The target was a carboxylesterase family protein from Leuconostoc lactis.

Target sequence: MQKRTGDPVPTGFYPYVDGHIITGSIMQGALDRANAKTQLFAGTTTNETTAFFQQPAVKKQANYFEMIQKTTTDIFQIPTQALVTGFAAQQAPSYLYEMAFASKDPMMLACHCIDLPFIFNNFAQWDNAPMLVDLDTSKAYPLAAHMQAYFTQFVKTGNPNQEDQLDWPQVAANHPAKIVFNQAITVENLT

Starting minibinder sequence: MFLIELEDVDDDDDDDAVVLVFPNGEGGVDESKIRSNFLDELLDLAKKNKRRLRIYVIDGFFFR

Predicted starting complex, target first:
Amino acid sequence: MQKRTGDPVPTGFYPYVDGHIITGSIMQGALDRANAKTQLFAGTTTNETTAFFQQPAVKKQANYFEMIQKTTTDIFQIPTQALVTGFAAQQAPSYLYEMAFASKDPMMLACHCIDLPFIFNNFAQWDNAPMLVDLDTSKAYPLAAHMQAYFTQFVKTGNPNQEDQLDWPQVAANHPAKIVFNQAITVENLT
Amino acid sequence: MFLIELEDVDDDDDDDAVVLVFPNGEGGVDESKIRSNFLDELLDLAKKNKRRLRIYVIDGFFFR
């Protein structure tokens, strides 16, 4: 196997380093398993691609945030929404989130992976991450606790919802919705 | 992008929950970035409820 998921790659320069092929195989595998006995918890951050575009010359371009929005949408958000609606179409409950809690860096915002220390309760293991510099723990830690409660309930029951938290609706193919994690937790309809 | 797939299993002797991370090799996320006492408790909870937990962290492979 010349690349991680396929065998036609002739050299190390081929899109082997392009995670698009690998990501598609993973998502198709999950979708192939989706049925009434599977459940999906999935999400993206609001500004996924800032983490990849921090070179000074790139950050100074007038269209920087337009480019971030387009690449975040096209590479991360659209495929994630397709996966959760695909699960719903196969009778597998699915739940979609967006992590909007932003780093203090105005050029990074809610970047790729900022959700992970919140979900896994492991901020210390991200010790030098630029996204966590000067983190306001008085706002971050309560949000993390809510996110962890959704995750725990999801693992226990297949449903992230419980009495004391905002209802996180299932994705429906004709009425997709997402929960948005920030200082205030809200639900947005995706129409 | 972060995915958690949960699946009912018939046999409690099945494999533990699968953690699947796809780092980009030079600045990507590896399993150490998601390891925690909390994750260990969740994997144990999944096993006790006869569920398989698959975790996917899709990092920055797209922009090298």

All structures and binding effects described here were computed rather than measured.

## Mutant 1: F22D+P23A

Relative to the starting design, F22D+P23A gave a predicted binder of about equal strength. Binder loop residue F22 had rested against target I22 and I26. Aspartate kept both contacts and added a hydrogen bond to target T23, while A23 only grazed target Y16. An aromatic ring therefore seemed dispensable here. The starting design remained the current lead.

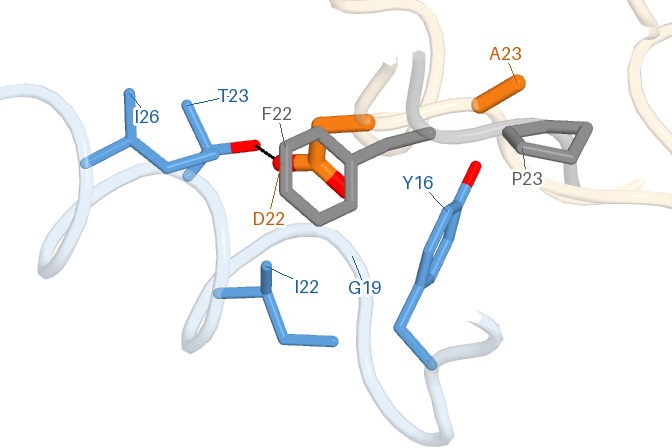
F22D+P23A near target Y16, I22, T23 and I26, with old side chains in gray, new ones in orange and target residues in blue. Only one of the repeated predictions is pictured each time, with dashes for its possible hydrogen bonds; a bond that most other predictions lack is treated as absent in the text.

## Mutant 2: N49L+F63L

With N49L+F63L, modelled binding came out about equal to that of the current lead. In the binder's helix, L49 leaned on target K156, which asparagine had scarcely reached. Near the C-terminus, L63 gave up the phenylalanine's contacts with target F52 and F53. A gain and a loss may have cancelled, and neither mutation was kept.

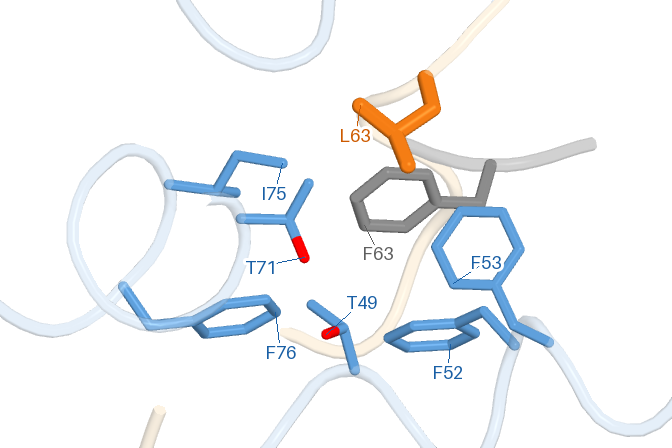
F63L beside target F52, F53, I75 and F76.

## Mutant 3: E5R+V57F

Predicted binding after E5R+V57F was weaker. E5, in the binder's first strand, had formed a salt bridge with target R33. Arginine hydrogen-bonded to that residue's backbone but placed two positive charges together. F57 touched target L116, as valine had. The binder shifted, and its M1 lost a backbone hydrogen bond to target E48. Charge repulsion was a plausible cause, although the bulk of F57 may have contributed. The lead stood.

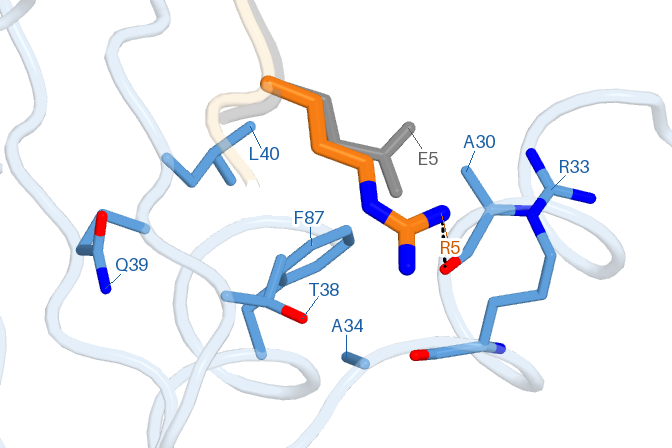
E5R beside target A30 and R33.

## Mutant 4: I34F+F63M

I34F+F63M probably made little difference to predicted binding. Binder loop residue 34 lay against target F120 as either isoleucine or phenylalanine. M63 retained target F53 and exchanged F52 for I75. Both sites appeared to accept another hydrophobic shape without benefit, and the lead was unchanged.

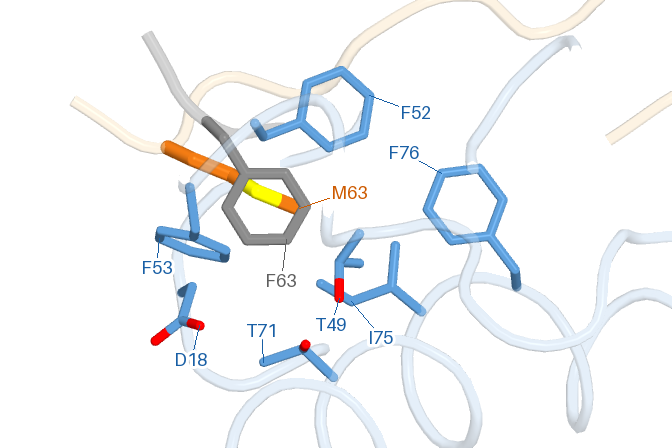
F63M among target F52, F53 and I75.

## Mutant 5: F2I+R51K

F2I+R51K was predicted to strengthen binding. Binder F2 had paired its backbone with target G43 and set its ring against target Y97, L116, I119 and F120. Isoleucine preserved the pairing but touched only target D115 and L116. In the binder's third strand, K51 lost the arginine's hydrogen bond to the backbone of target K156 and merely brushed the surface.

Elsewhere, binder V21 gained contact with target I26. A smaller, β-branched residue may have suited the paired strand, but the contacts did not readily explain the gain, and neither mutation was tested alone. This mutant became the current lead.

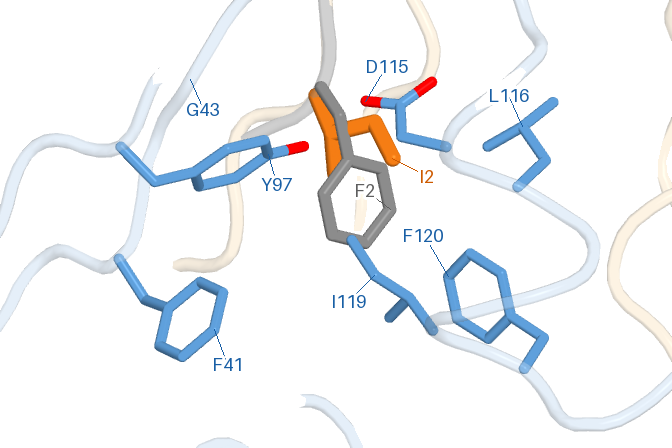
F2I near target G43, Y97, D115, L116, I119 and F120.

## Mutant 6: L53R+F62N

Relative to the current lead, L53R+F62N made a far poorer predicted binder. In the lead, third-strand L53 touched target V155, and loop residue F62 touched target V17 and F52. Neither polar replacement held a steady contact. The binder moved, and its I55 came away from target F120. Removing hydrophobic contacts at separate sites probably loosened the fit, and both mutations were discarded.

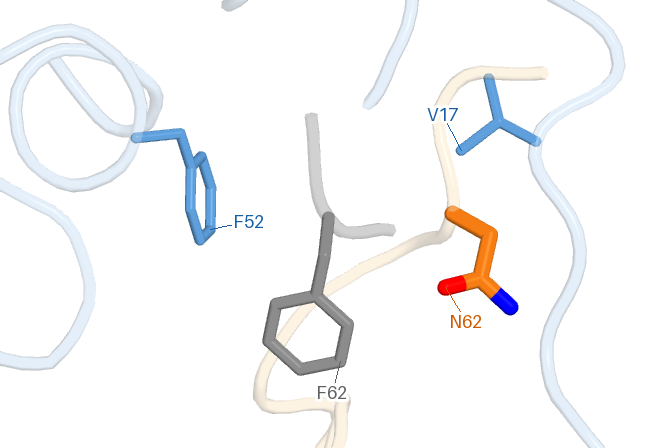
F62N with target V17 and F52.

## Mutant 7: I2L+D15Y

With I2L+D15Y, computed binding roughly matched the current lead. Binder L2 kept the backbone pairing with target G43 and the contact with L116, trading D115 for I119 and F120. Binder loop residue 15 made no lasting target contact in either form. Position 2 thus seemed to accept either aliphatic isomer, and the lead retained I2.

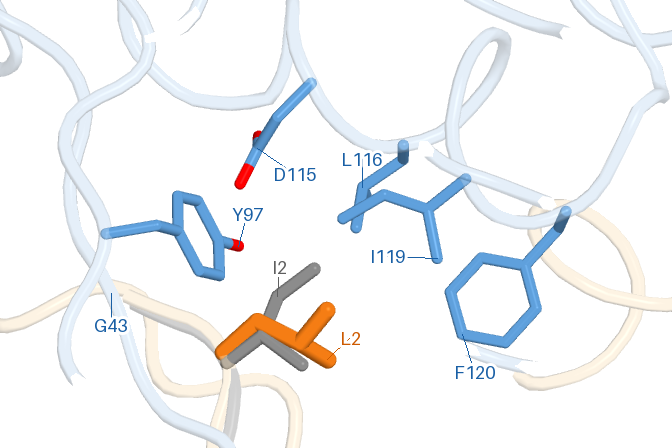
I2L near target G43, D115, L116, I119 and F120.

## Mutant 8: L42D+F62Y

Modelled binding after L42D+F62Y was weaker. L42, on the binder's helix, had lain against target F151 and T152. Aspartate hydrogen-bonded to T152 but brought a charge up to the F151 ring, where shedding water would be costly. Y62 left target F52 and only skimmed target V17 to H20, and the binder shifted. Either change could have been responsible, and neither was carried forward.

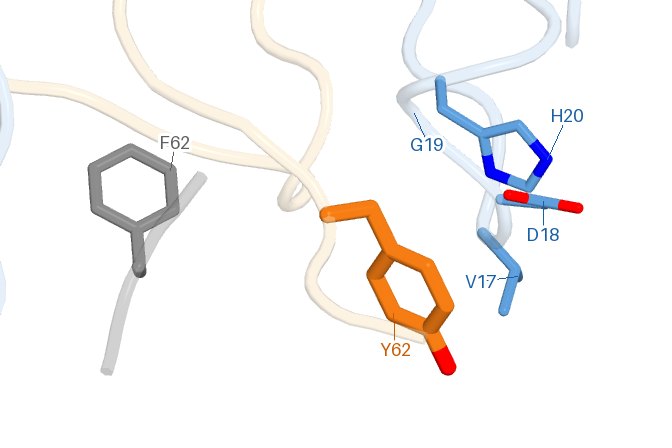
F62Y near target V17, D18, G19 and H20, with the old binder superposed on the new pose.

## Mutant 9: A17G+R52P

A17G+R52P probably impaired binding, according to the prediction. Neither binder position had a steady target contact before or after, yet binder I4, E5 and V21 lost their contacts with target F154, A30 and I26, respectively. Both mutations fell in strands, where glycine adds flexibility and proline removes a backbone hydrogen-bond donor. The effect may therefore have passed through the binder's own sheet. The lead was retained.

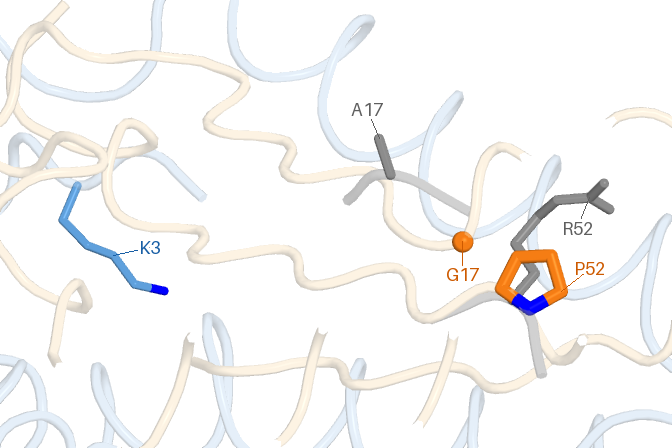
A17G+R52P, shown with target K3.

## Mutant 10: M1L+V19I

M1L+V19I was predicted to leave binding essentially unchanged. At the binder's N-terminus, leucine kept the backbone hydrogen bond to target E48 and the contacts with F76 and T80, but no longer reached M27 or T44. Second-strand residue 19 remained clear of the target. Although the binder shifted, these conservative replacements appeared tolerable. Neither was adopted.

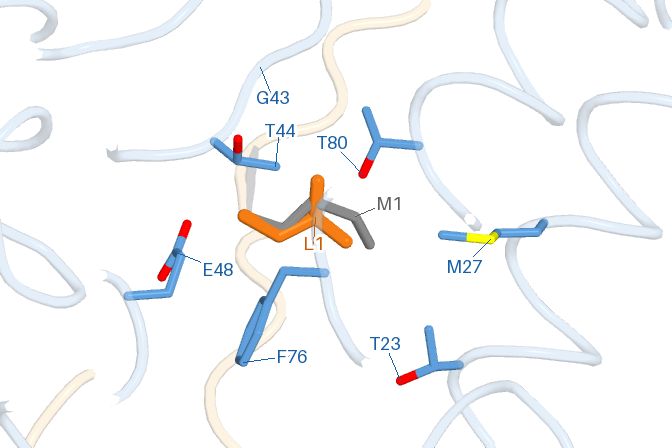
M1L among target M27, T44, E48, F76 and T80.

## Mutant 11: F38L+F62H

F38L+F62H produced a binder predicted to be roughly equivalent to the current lead. On the binder's helix, L38 met the same target residues as phenylalanine: F120, N121 and Q148. H62 abandoned target V17 and F52 for glancing contact with F13, Y14 and P15. That tolerance suggested that L53R had been the more damaging part of mutant 6. The lead did not change.

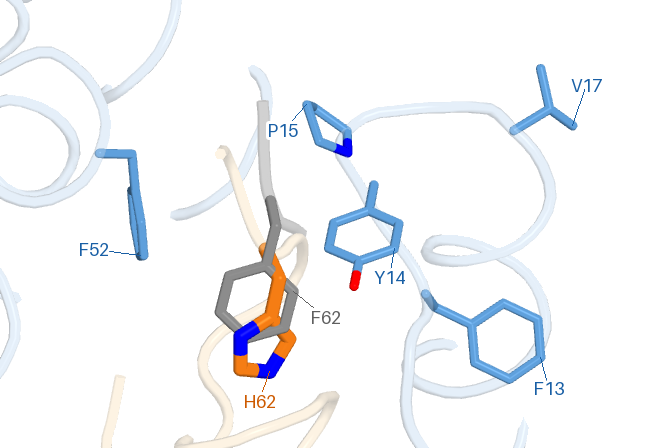
F62H with target F13, Y14, P15, V17 and F52.

## Mutant 12: V19A+I55K

With V19A+I55K, predicted binding came out far weaker than for the current lead. Third-strand residue 55 still touched target F120, but lysine brought a charged group to a hydrophobic site. A19, like valine, made no steady target contact, although its smaller size may have loosened the binder's own packing. Binder I4 and E5 also lost target F154 and A30. The two effects could not be separated, and both mutations were dropped.

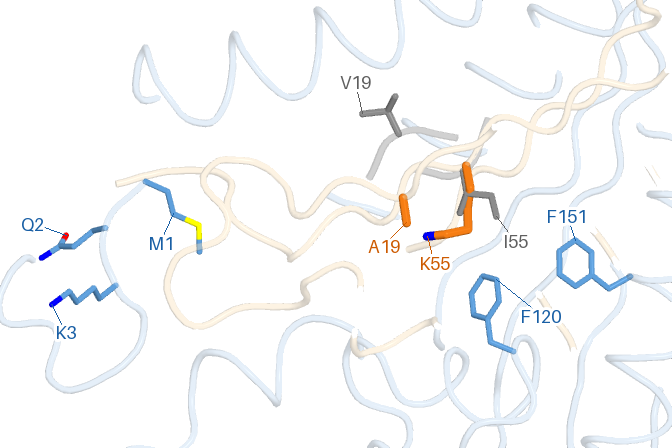
V19A+I55K, shown with target F120 and F151.

## Mutant 13: L42V+F62Y

Computed binding after L42V+F62Y was about the same. Binder V42 stayed against target F151 and exchanged T152 for V155, while Y62 moved from target V17 and F52 to G19. Mutant 8 had carried the same tyrosine, so its decline pointed to D42. This helix position seemed to need nonpolar character more than a particular size. The lead kept L42 and F62.

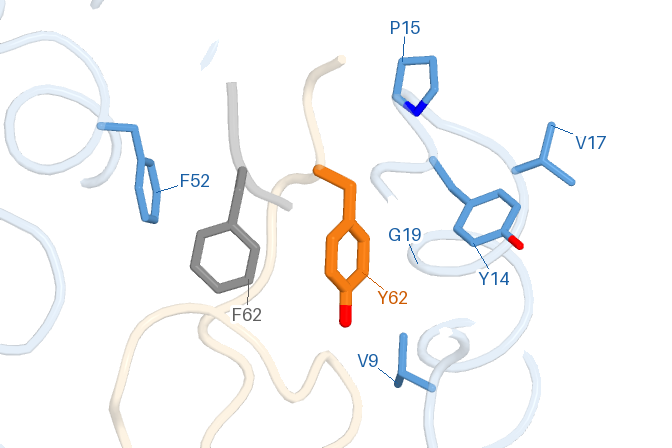
F62Y near target V17, G19 and F52.

## Mutant 14: D8F+S32V

D8F+S32V was expected to impair binding. At the end of the binder's first strand, F8 preserved backbone pairing with target K37 but lost the aspartate's additional contact with that lysine. Loop residue V32 lost the serine's faint contacts with target N122 and Q125. Neighboring binder K33 also lost its backbone hydrogen bonds to target N122 and W126. Both sites may have been better served by polar residues, and the lead was kept.

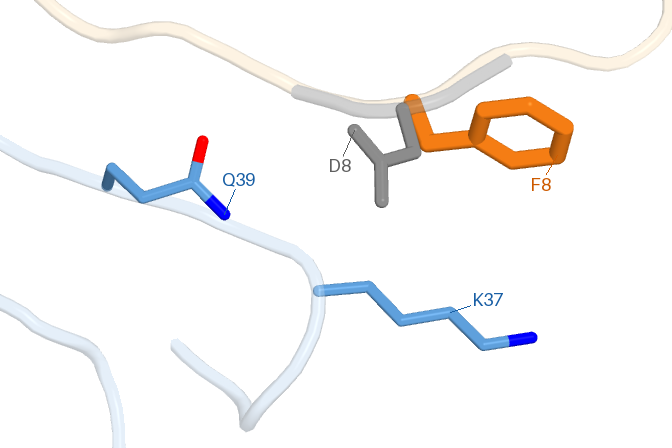
D8F beside target K37 and Q39.

## Mutant 15: D13V+G28L

D13V+G28L was predicted to strengthen binding. Binder loop residue 28 had made no steady target contact as glycine, whereas leucine reached target F52. Residue 13, in another loop, stayed clear of the target. The binder shifted, bringing its L3 against target M27 and its K51 against target T157, while its M1 lost the hydrogen bond to target E48. The new leucine–phenylalanine contact was a plausible source of the gain, though D13V may have acted indirectly. This mutant became the current lead.

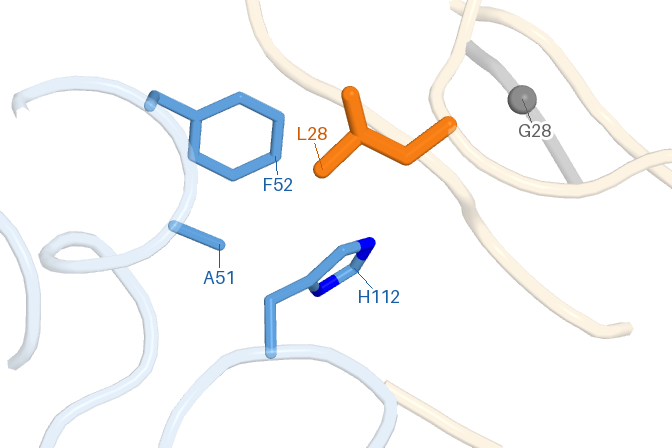
G28L near target A51, F52 and H112.

## Mutant 16: V29W+L45Q

Relative to the current lead, V29W+L45Q made a poorer predicted binder. Loop residue V29 had touched target C113; tryptophan met target W126 instead. On the helix, Q45 retained target K156 but lost the leucine's contact with V155. The binder shifted, and its L28 left target F52. Both loop crowding and a more polar helix face were possible causes, and neither mutation was kept.

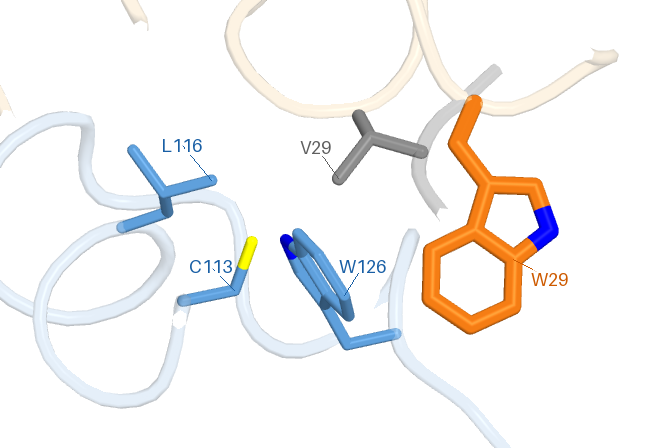
V29W near target C113, L116 and W126.

## What the predictions favored

The best design was mutant 15, carrying F2I+D13V+G28L+R51K. It was predicted to bind far better than the starting design, with a confidently modelled interface.

Final sequence: MILIELEDVDDDVDDDAVVLVFPNGEGLVDESKIRSNFLDELLDLAKKNKKRLRIYVIDGFFFR

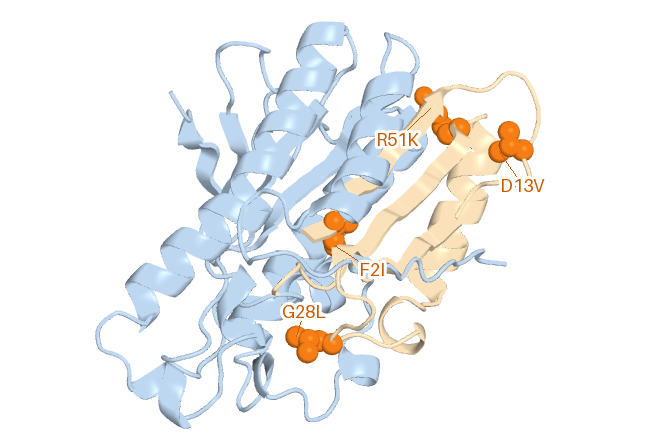
The final complex, with the target in pale blue, the binder in pale orange and side chains that differ from the start as orange spheres.

The predictions favored a first strand whose residues 2, 4, 6 and 8 paired with the backbone of target G43, F41, Q39 and K37. Isoleucine or leucine suited binder position 2, and glutamate at position 5 complemented target R33.

Hydrophobic binder side chains covered the adjoining surface. Residues 34, 38, 39, 55 and 57 met target F120, while residues 4, 6, 42, 45 and 53 covered target F151, F154 and V155. In the best design, binder L28 reached target F52, and the backbone of binder residues 33 and 35 hydrogen-bonded to target N122. Positions 22, 62 and 63 tolerated varied side chains.

With mutations tested only in pairs, the cautions remained inferences. The predictions disfavored a positive charge at binder position 5, charged or polar residues at 42, 45, 53 and 55, a bulky ring at 29, hydrophobic replacements at 8 and 32, and glycine or proline at strand positions 17 and 52.